# Fitting a helical minibinder to a streptococcal PTS EIIA component

The starting design is a three-helix minibinder of 64 residues, modelled with its first helix lying against the EIIA component of a Streptococcus phosphotransferase system (PTS).

Target sequence: MVTDLYQYVSNQNFNNRQEVYGYLASQIDSQTLSQQEIESKFLEREAMGNIEIAQGVVLPHFEGAINRNKIIIIKPKHTIVDWSDTIVQVDLVIALMLTNGSDKSEVIDFVKNLASDDFIEKLKHKN

Starting design: MTIRDEGIRVMTIAFALDPAFQGFFKKLLDRLDKLEPGSPEADELARTILRLAQEVLKQVLANQ

Here is the predicted structure of the unmutated complex.
């Protein structure tokens, strides 16, 4: 198991989506993408469609020129309200960032589990 | 959770691995949103979208 693949963030305040995306971008290394370009990747994904996968649970994601695959799970200290025009509250952020042409085998089991309500509930209650 | 919302969940998970079908599903969702909510036509289209999303997710997972 790649221990550097997962990052868990709990008990931290985020006032809005922009702060969440800024934080996510600060955790990702890229040879070619700036922090602002990474933030734009998340916004571009939301422009293409909804990212809410359960009530209060969002899956921001992109594939791009980043140094490695990264999964960042954020359990904000307080519910993030008015995330977007269509997502009114967020209690769990599951960010999935993939390198271009990546070996997706290391993330496949995690992604399969996202279809499980039990798995989502376990993530909500992780320390 | 509505059938429409479940379809969106399944599509979102699939698109995290392979976004190839995003445009196709956007068109289907646009058609659904033009139908009268709760009508038989809307219900039928929502169920079709969910079934297709489930098939796409299954294929995406199998191809990884």
């Amino acid at each position: 198991m790649v221990t550097d693949l997962y990052q868990y963030v709990s008990n931290q305040n985020f006032n809005n989506r922009q702060e969440v995306y800024g934080y996510l971008a600060s955790q990702i290394d890229s040879q070619t993408l700036s922090q602002q370009e990474i933030e734009s990747k998340f916004l571009e994904r939301e422009a293409m469609g909804n990212i809410e996968i359960a009530q209060g649970v969002v899956l921001p994601h992109f594939e791009g020129a980043i140094n490695r695959n990264k999964i960042i799970i954020i359990k904000p200290k307080h519910t993030i309200v008015d995330w977007s025009d269509t997502i009114v509250q967020v209690d769990l952020v599951i960010a999935l960032m993939l390198t271009n042409g990546s070996d997706k085998s290391e993330v496949i089991d995690f992604v399969k589990n996202l279809a499980s309500d039990d798995f989502i509930e376990k993530l909500k209650h992780k320390n | 959770m509505t059938i429409r919302d479940e379809g969106i969940r399944v599509m979102t998970i699939a698109f995290a691995l392979d976004p190839a079908f995003q445009g196709f599903f956007k068109k289907l969702l646009d058609r659904l949103d033009k139908l009268e909510p709760g009508s038989p036509e809307a219900d039928e289209l929502a169920r079709t979208i969910l079934r297709l999303a489930q098939e796409v997710l299954k294929q995406v997972l199998a191809n990884q």

Along the binder's first helix, R9 pairs with target D117, I8 and T12 meet the loop around target N50, A16 faces target H61, and I13 and L17 cover a largely hydrophobic patch around target V111. From the second helix, Q22 rests on target M48. At the binder's C-terminal end, L61 and Q64 reach the stretch from target K104 to K112.

All structures and outcomes here are computed, with effects on binding predicted from modelled interfaces rather than measured. Each variant is built on the baseline, the best design so far, and compared with it. Mutations always belong to the binder, and target residues are labelled as such.

## The first helix and the C-terminal end

The first variant is R9F/I13G/A16Q. Besides its salt bridge, R9 hydrogen-bonds to the backbone of target I53 and L114. I13 lies against target V111, L114 and A115, and A16 against target H61. This variant ranks far lower and cannot be placed reliably on the target. Losing arginine's polar bonds, removing a hydrophobic side chain and enlarging alanine could each contribute.

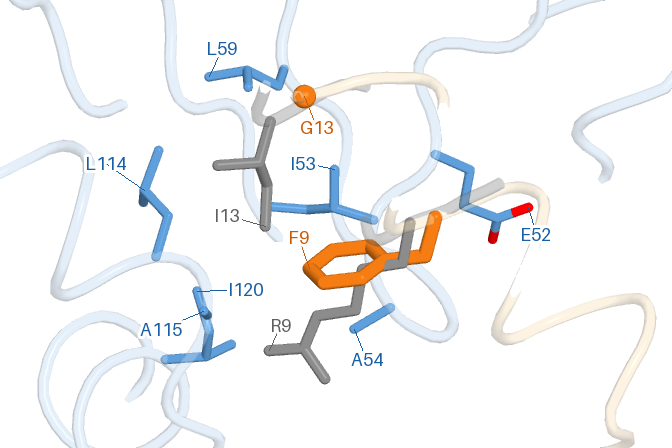
R9F and I13G are overlaid on the starting pose near target I53, L114 and A115, with old side chains gray, new ones orange and target residues blue. These views use one predicted model apiece and draw its polar contacts as dashes; the description keeps to bonds found in a majority of the models.

In F15I/L61E, the outgoing F15 only grazes target R45 and H61, while L61 rests on target I108 and K112. The pair ranks far higher and becomes the baseline. I15 remains marginal, but E61 keeps leucine's contacts and adds a salt bridge to target K112, despite the like charge of target D109 nearby. Q22 also gains a hydrogen bond to target R45, and V60 meets target K104. The salt bridge is a plausible explanation, although the two mutations are not tested separately.

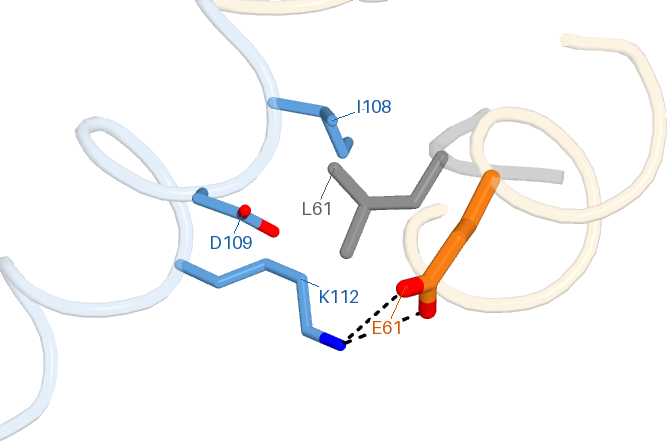
L61E is shown beside target I108, D109 and K112, with the earlier binder overlaid on the variant's pose.

I13L/A16Q/L17M alters the middle of the interface. I13 contacts target V111, L114 and A115, A16 meets target L59 and H61, and L17 touches target K104, I108 and V111. The result ranks far lower, with no dependable pose. Two of the swaps preserve hydrophobic character, so suspicion falls on glutamine, which may not fit where alanine sits.

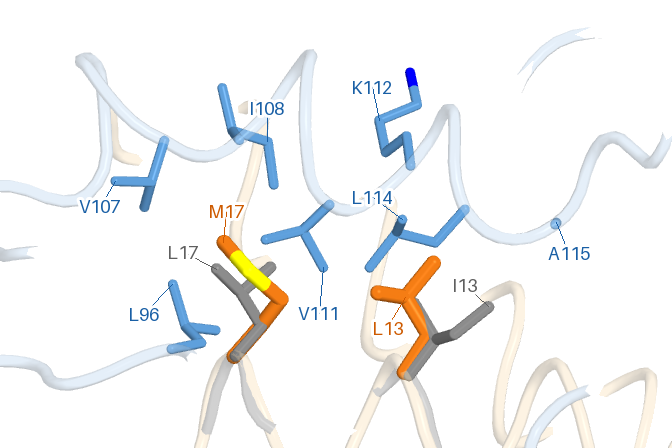
L17M and I13L are overlaid on the baseline pose near target I108, V111, L114 and A115.

Next comes R9I/A16Q/K26T. R9 bridges to target D117, A16 sits against target L59 and H61, and K26 just brushes target M48. The variant ranks far lower, and its position on the target is uncertain. Crowding at position 16 is again possible, but isoleucine also cannot supply arginine's charge or side-chain hydrogen bonds.

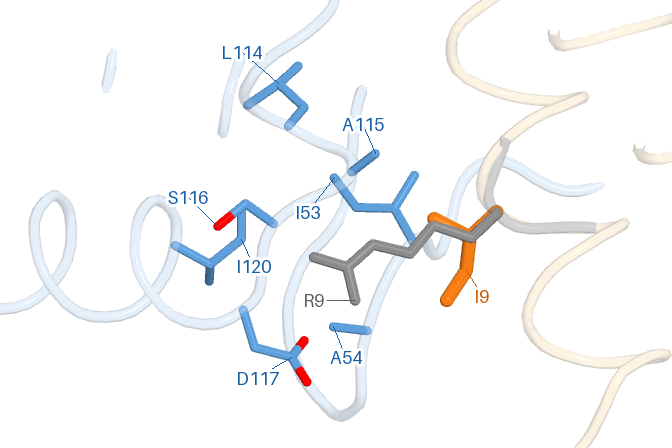
R9I is placed on the baseline pose among target I53, L114, A115 and D117.

A16K/E61L replaces the alanine facing target L59 and H61, along with the glutamate paired with target K112. It ranks far lower and yields no trustworthy complex. Leucine gives up the salt bridge, yet the starting design has a defined interface with L61. That points to the long, charged lysine at position 16 as the likelier cause of the lost pose.

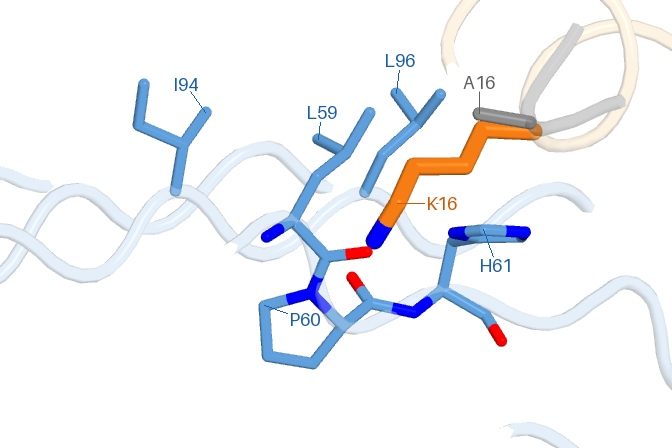
A16K is superimposed on the baseline pose beside target L59, H61, I94 and L96.

## The second helix and the edges of the site

P19Y/Q22D/K26T changes the second helix. P19 leans on target E63, Q22 hydrogen-bonds to target R45 and the backbone of target M48, and K26 lightly touches that methionine. These mutations rank far lower, leaving the binder's placement unresolved. Tyrosine may be too bulky, or proline may be needed to shape the start of the helix. The shorter aspartate might also miss glutamine's partners.

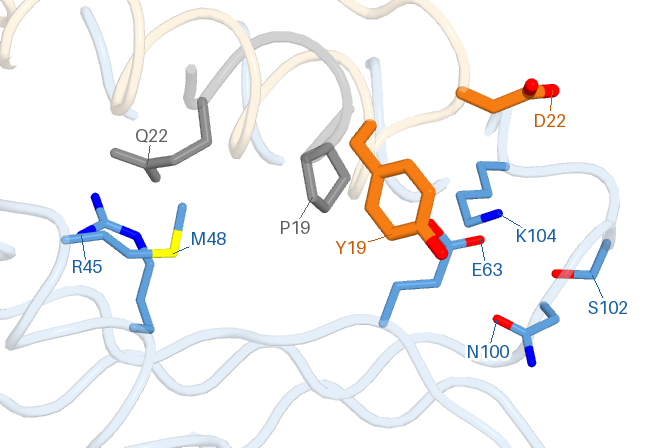
P19Y and Q22D appear with target R45, M48 and E63.

With E6K/L29E/L57I, neither E6 nor L29 has a consistent partner beforehand, and L57 only skims target I108. The variant ranks higher, and all three mutations are carried forward. I57 now sits against target K112, E29 grazes target G49 and N50, and K6 has no regular contact. Nearby, K26 settles onto target M48, while T12 loses contacts with target N50 and I51. Better packing at the edges may account for the gain, but no single mutation can be credited.

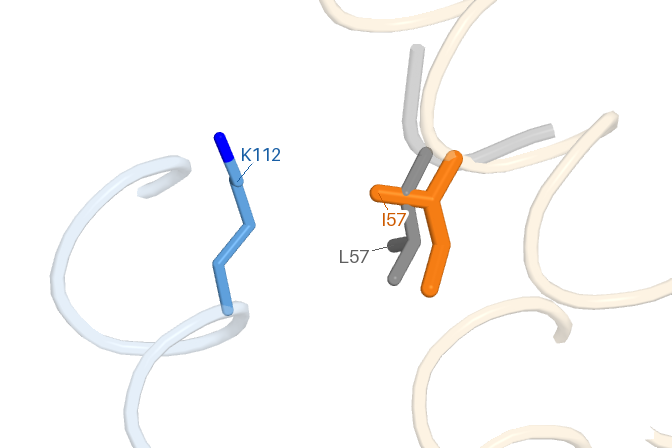
L57I is drawn next to target K112.

I13E/Q22V exchanges the isoleucine on target V111, L114 and A115, and the glutamine bonded to target R45 and M48. The ranking is far lower. E13 retains those neighbours and even hydrogen-bonds to the backbone of target A115, while V22 still touches target M48 but loses glutamine's hydrogen bonds. Burying a carboxylate among hydrophobic groups strips away its water without offering a countercharge, which probably costs more than the new bond returns.

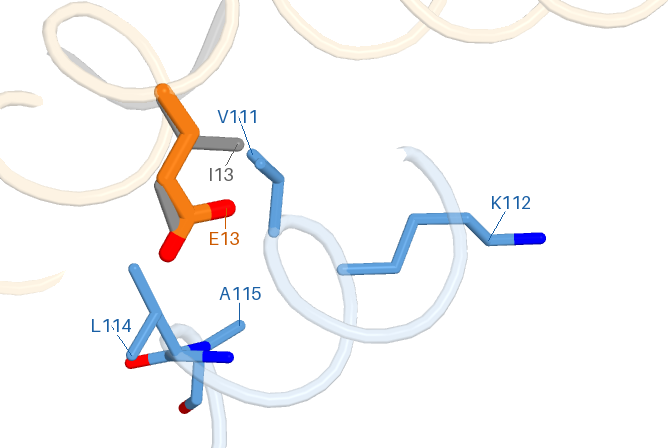
I13E is shown among target V111, K112, L114 and A115.

Both ends of the chain change in M1D/Q64Y. M1 makes glancing contact with target D117, and Q64 lies along target K104 and S105, hydrogen-bonding to their backbone. This variant ranks lower. D1 has no lasting contact, whereas Y64 bonds to the backbone of target S102 and K104 and covers target D103 through S105. The contacts do not clearly explain the drop.

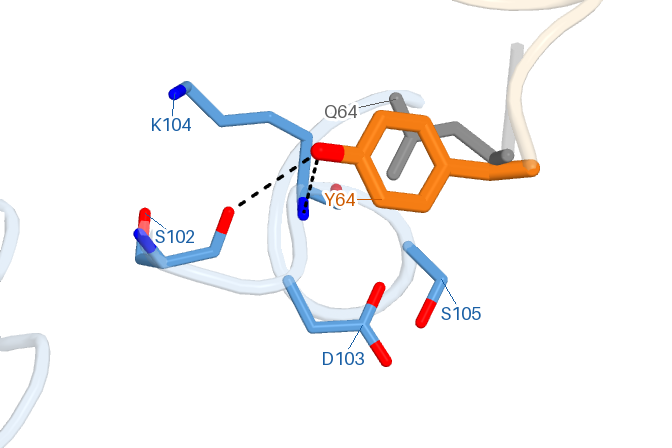
Q64Y lies beside target S102, D103, K104 and S105.

## The surface between target R45 and D117

R9F/L17N/E61W replaces the partners of target D117 and K112, together with the leucine resting on target I108 and V111. It ranks far lower, and no reliable arrangement emerges. Aromatic rings cannot reproduce the salt bridges, and asparagine is a poor match for a hydrophobic patch, so any of the three could be responsible.

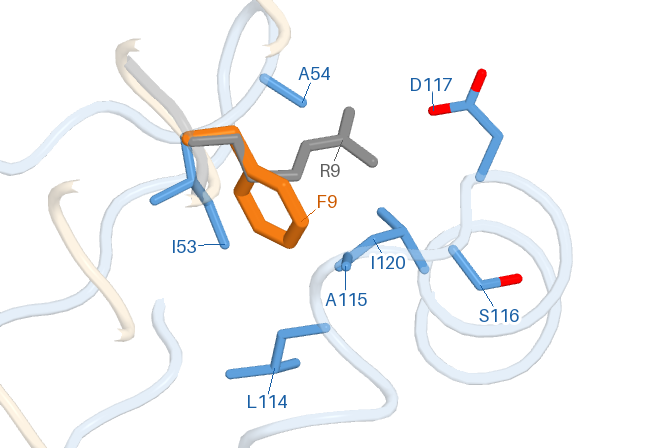
R9F is overlaid on the baseline pose near target I53, A115 and D117.

In R9P/I15E/E29D, the original R9 bonds to target D117 and the backbone of target I53 and A115. I15 brushes target R45 and H61, and E29 brushes target G49 and N50. The combination ranks far lower. P9 touches only target I53, and D29 has no consistent partner. E15 forms a salt bridge with target R45, but Q22 loses its hydrogen bonds. The new ion pair probably cannot offset the loss of arginine, especially as proline tends to disrupt a helix from within.

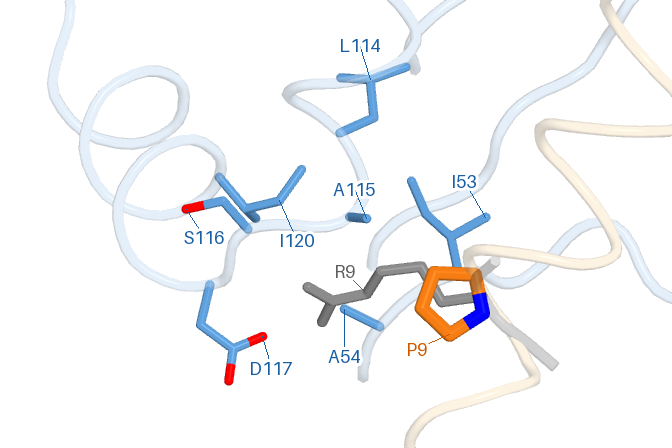
R9P is seen with target I53, L114, A115 and D117.

I8V/I13L/I15Q swaps three isoleucines. I8 is in loose contact with target N50 and E52, I13 sits on target V111, L114 and A115, and I15 skims target R45 and H61. The variant ranks higher and takes over as the baseline. V8 grazes target E52, L13 keeps the same hydrophobic partners, and Q15 hydrogen-bonds to target R45, while Q22 largely withdraws from target R45 and M48. Leucine's shape or the new hydrogen bond may help. Since L13 is tolerated here, the earlier I13L/A16Q/L17M result more likely reflects its other mutations.

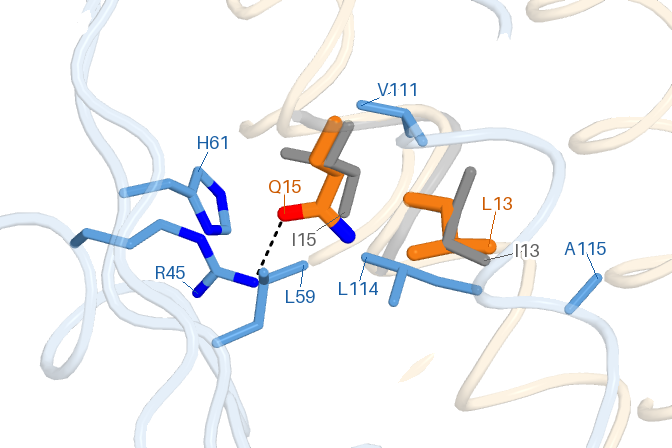
I13L and I15Q are shown with target R45, H61, V111, L114 and A115.

Q15G/E29I/E61D involves three polar contacts: Q15 with target R45, E29 with the backbone of target N50, and E61 with target K112. It ranks about the same, so the baseline stays. G15 and I29 make no regular contact, but D61 preserves the salt bridge and still touches target I108. This suggests that the bonds at positions 15 and 29 are dispensable and that either acid can serve at 61, though opposing effects could cancel.

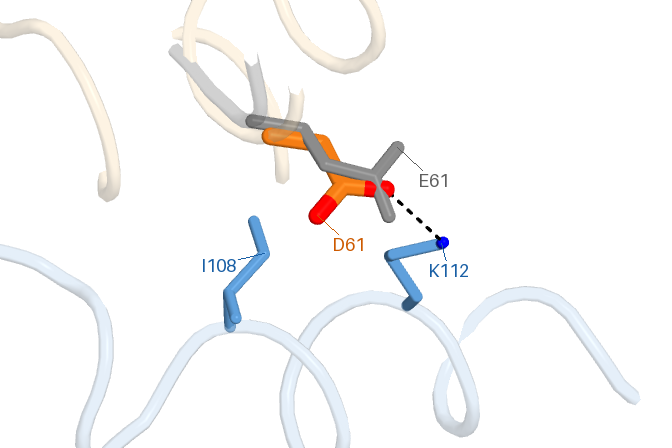
E61D appears alongside target I108 and K112.

R9E/K26R changes the arginine paired with target D117 and the lysine lying on target M48. This pair ranks far lower, without a convincing pose. K26R conserves a long, positive side chain, making the charge reversal the stronger suspect. Glutamate would face another acid and could not donate hydrogen bonds to the target's backbone.

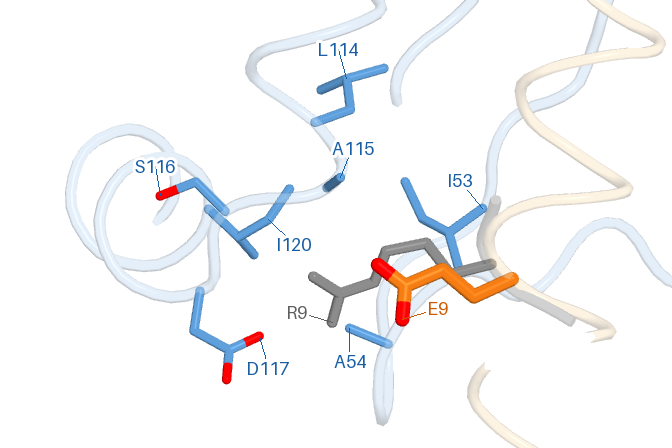
R9E is drawn among target I53, L114, A115 and D117.

## Around target V111 and H61

In L17Q/E61W, the leucine being replaced covers target I108 and V111, and the glutamate contacts target I108 and K112. The variant ranks far lower and has no well-defined placement. Like R9F/L17N/E61W, it combines a polar residue at 17 with tryptophan at 61, but here R9 is intact. Lost hydrophobic packing, a lost salt bridge or excess bulk could be at fault.

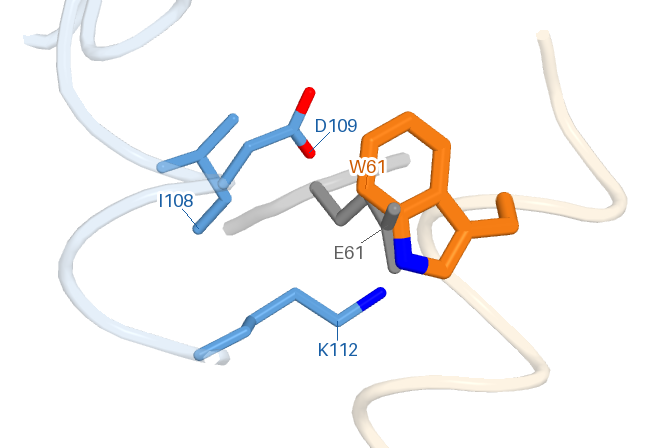
E61W is superimposed on the baseline pose beside target I108, D109 and K112.

M1L/L13F/E61D starts from M1 grazing target D117, L13 seated on target V111, L114 and A115, and E61 paired with target K112. It ranks far lower. L1 has no consistent contact, and D61 keeps the salt bridge. F13 extends to target I53 and L59 as well as leucine's partners, while R9 loses its packing against target A115. Because E61D appears tolerated in Q15G/E29I/E61D, the ring is the likely problem: it may touch more of the target while fitting less well.

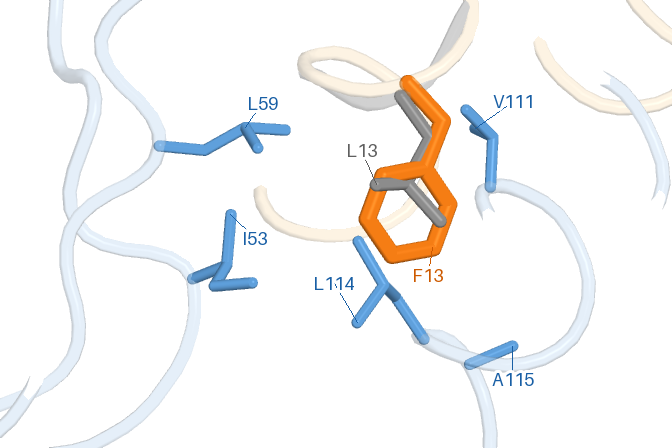
L13F is shown among target I53, L59, V111, L114 and A115.

A16Q/P19W/Q22G spans the turn between the first two helices. A16 meets target H61, P19 meets target E63, and Q22 now only brushes target R45, M48 and H61. The result ranks far lower, and the model cannot settle on a pose. This fits a shortage of room at position 16, although tryptophan's bulk and glycine's flexibility may also disturb the second helix.

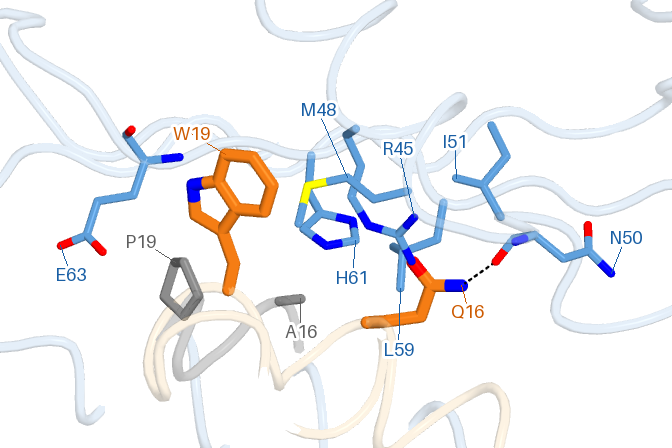
A16Q and P19W appear near target R45, L59, H61 and E63.

L17G/I57H/Q64M replaces L17 on target I108 and V111, I57 on target K112, and Q64, which hydrogen-bonds to the backbone of target S102, K104 and S105. The variant ranks far lower, with its position left in doubt. Glycine probably leaves the hydrophobic patch uncovered, but the effects at 57 and 64 cannot be separated from that loss.

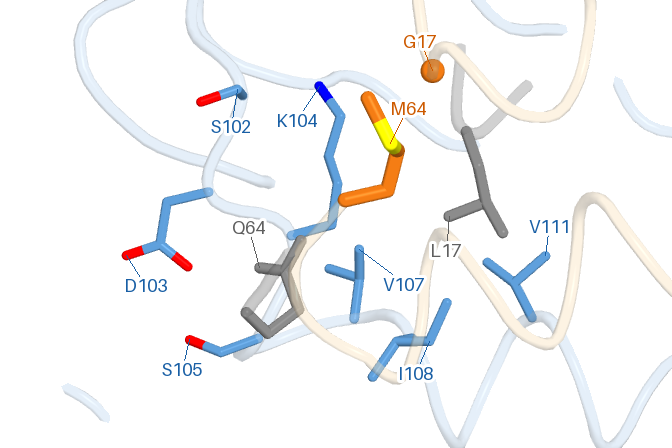
Q64M and L17G are overlaid on the baseline pose near target S102, K104, S105, I108 and V111.

## The whole interface

The best design overall is the baseline reached with I8V/I13L/I15Q. It differs from the start by E6K/I8V/I13L/F15Q/L29E/L57I/L61E, ranks far higher than the start, and has a confidently predicted interface.

Final design: MTIRDKGVRVMTLAQALDPAFQGFFKKLEDRLDKLEPGSPEADELARTILRLAQEVIKQVEANQ

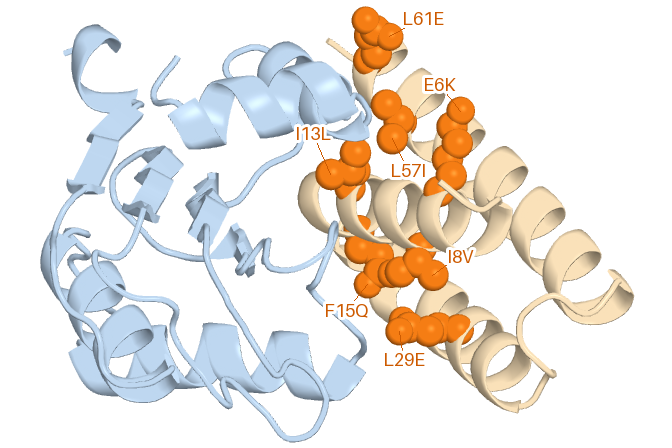
The final complex shows the target in pale blue and the binder in pale orange, with side chains that differ from the start as orange spheres.

The predictions favor an interface carried by the binder's first helix. Position 9 suits arginine, which reaches both target D117 and the nearby backbone. Position 13 suits leucine or isoleucine against target V111, L114 and A115. Alanine fits at 16 beside target H61, and leucine at 17 over target I108 and V111. Every variant that replaces R9, A16 or L17 ranks far lower, though always with other mutations present, so these preferences are inferred from the pattern.

Around that core, the predictions favor an acid at 61 to pair with target K112, with isoleucine at 57 alongside. They also support keeping proline at 19 and glutamine at 64, on less direct evidence. Positions 15 and 29 appear more forgiving.

For stronger predicted binding, avoid removing or reversing the charge at 9, placing glycine, an acid or an aromatic ring at 13, enlarging 16, making 17 polar or tiny, and putting tryptophan at 61. In these models, matching each side chain's size and chemistry to its patch of the target matters more than adding contacts.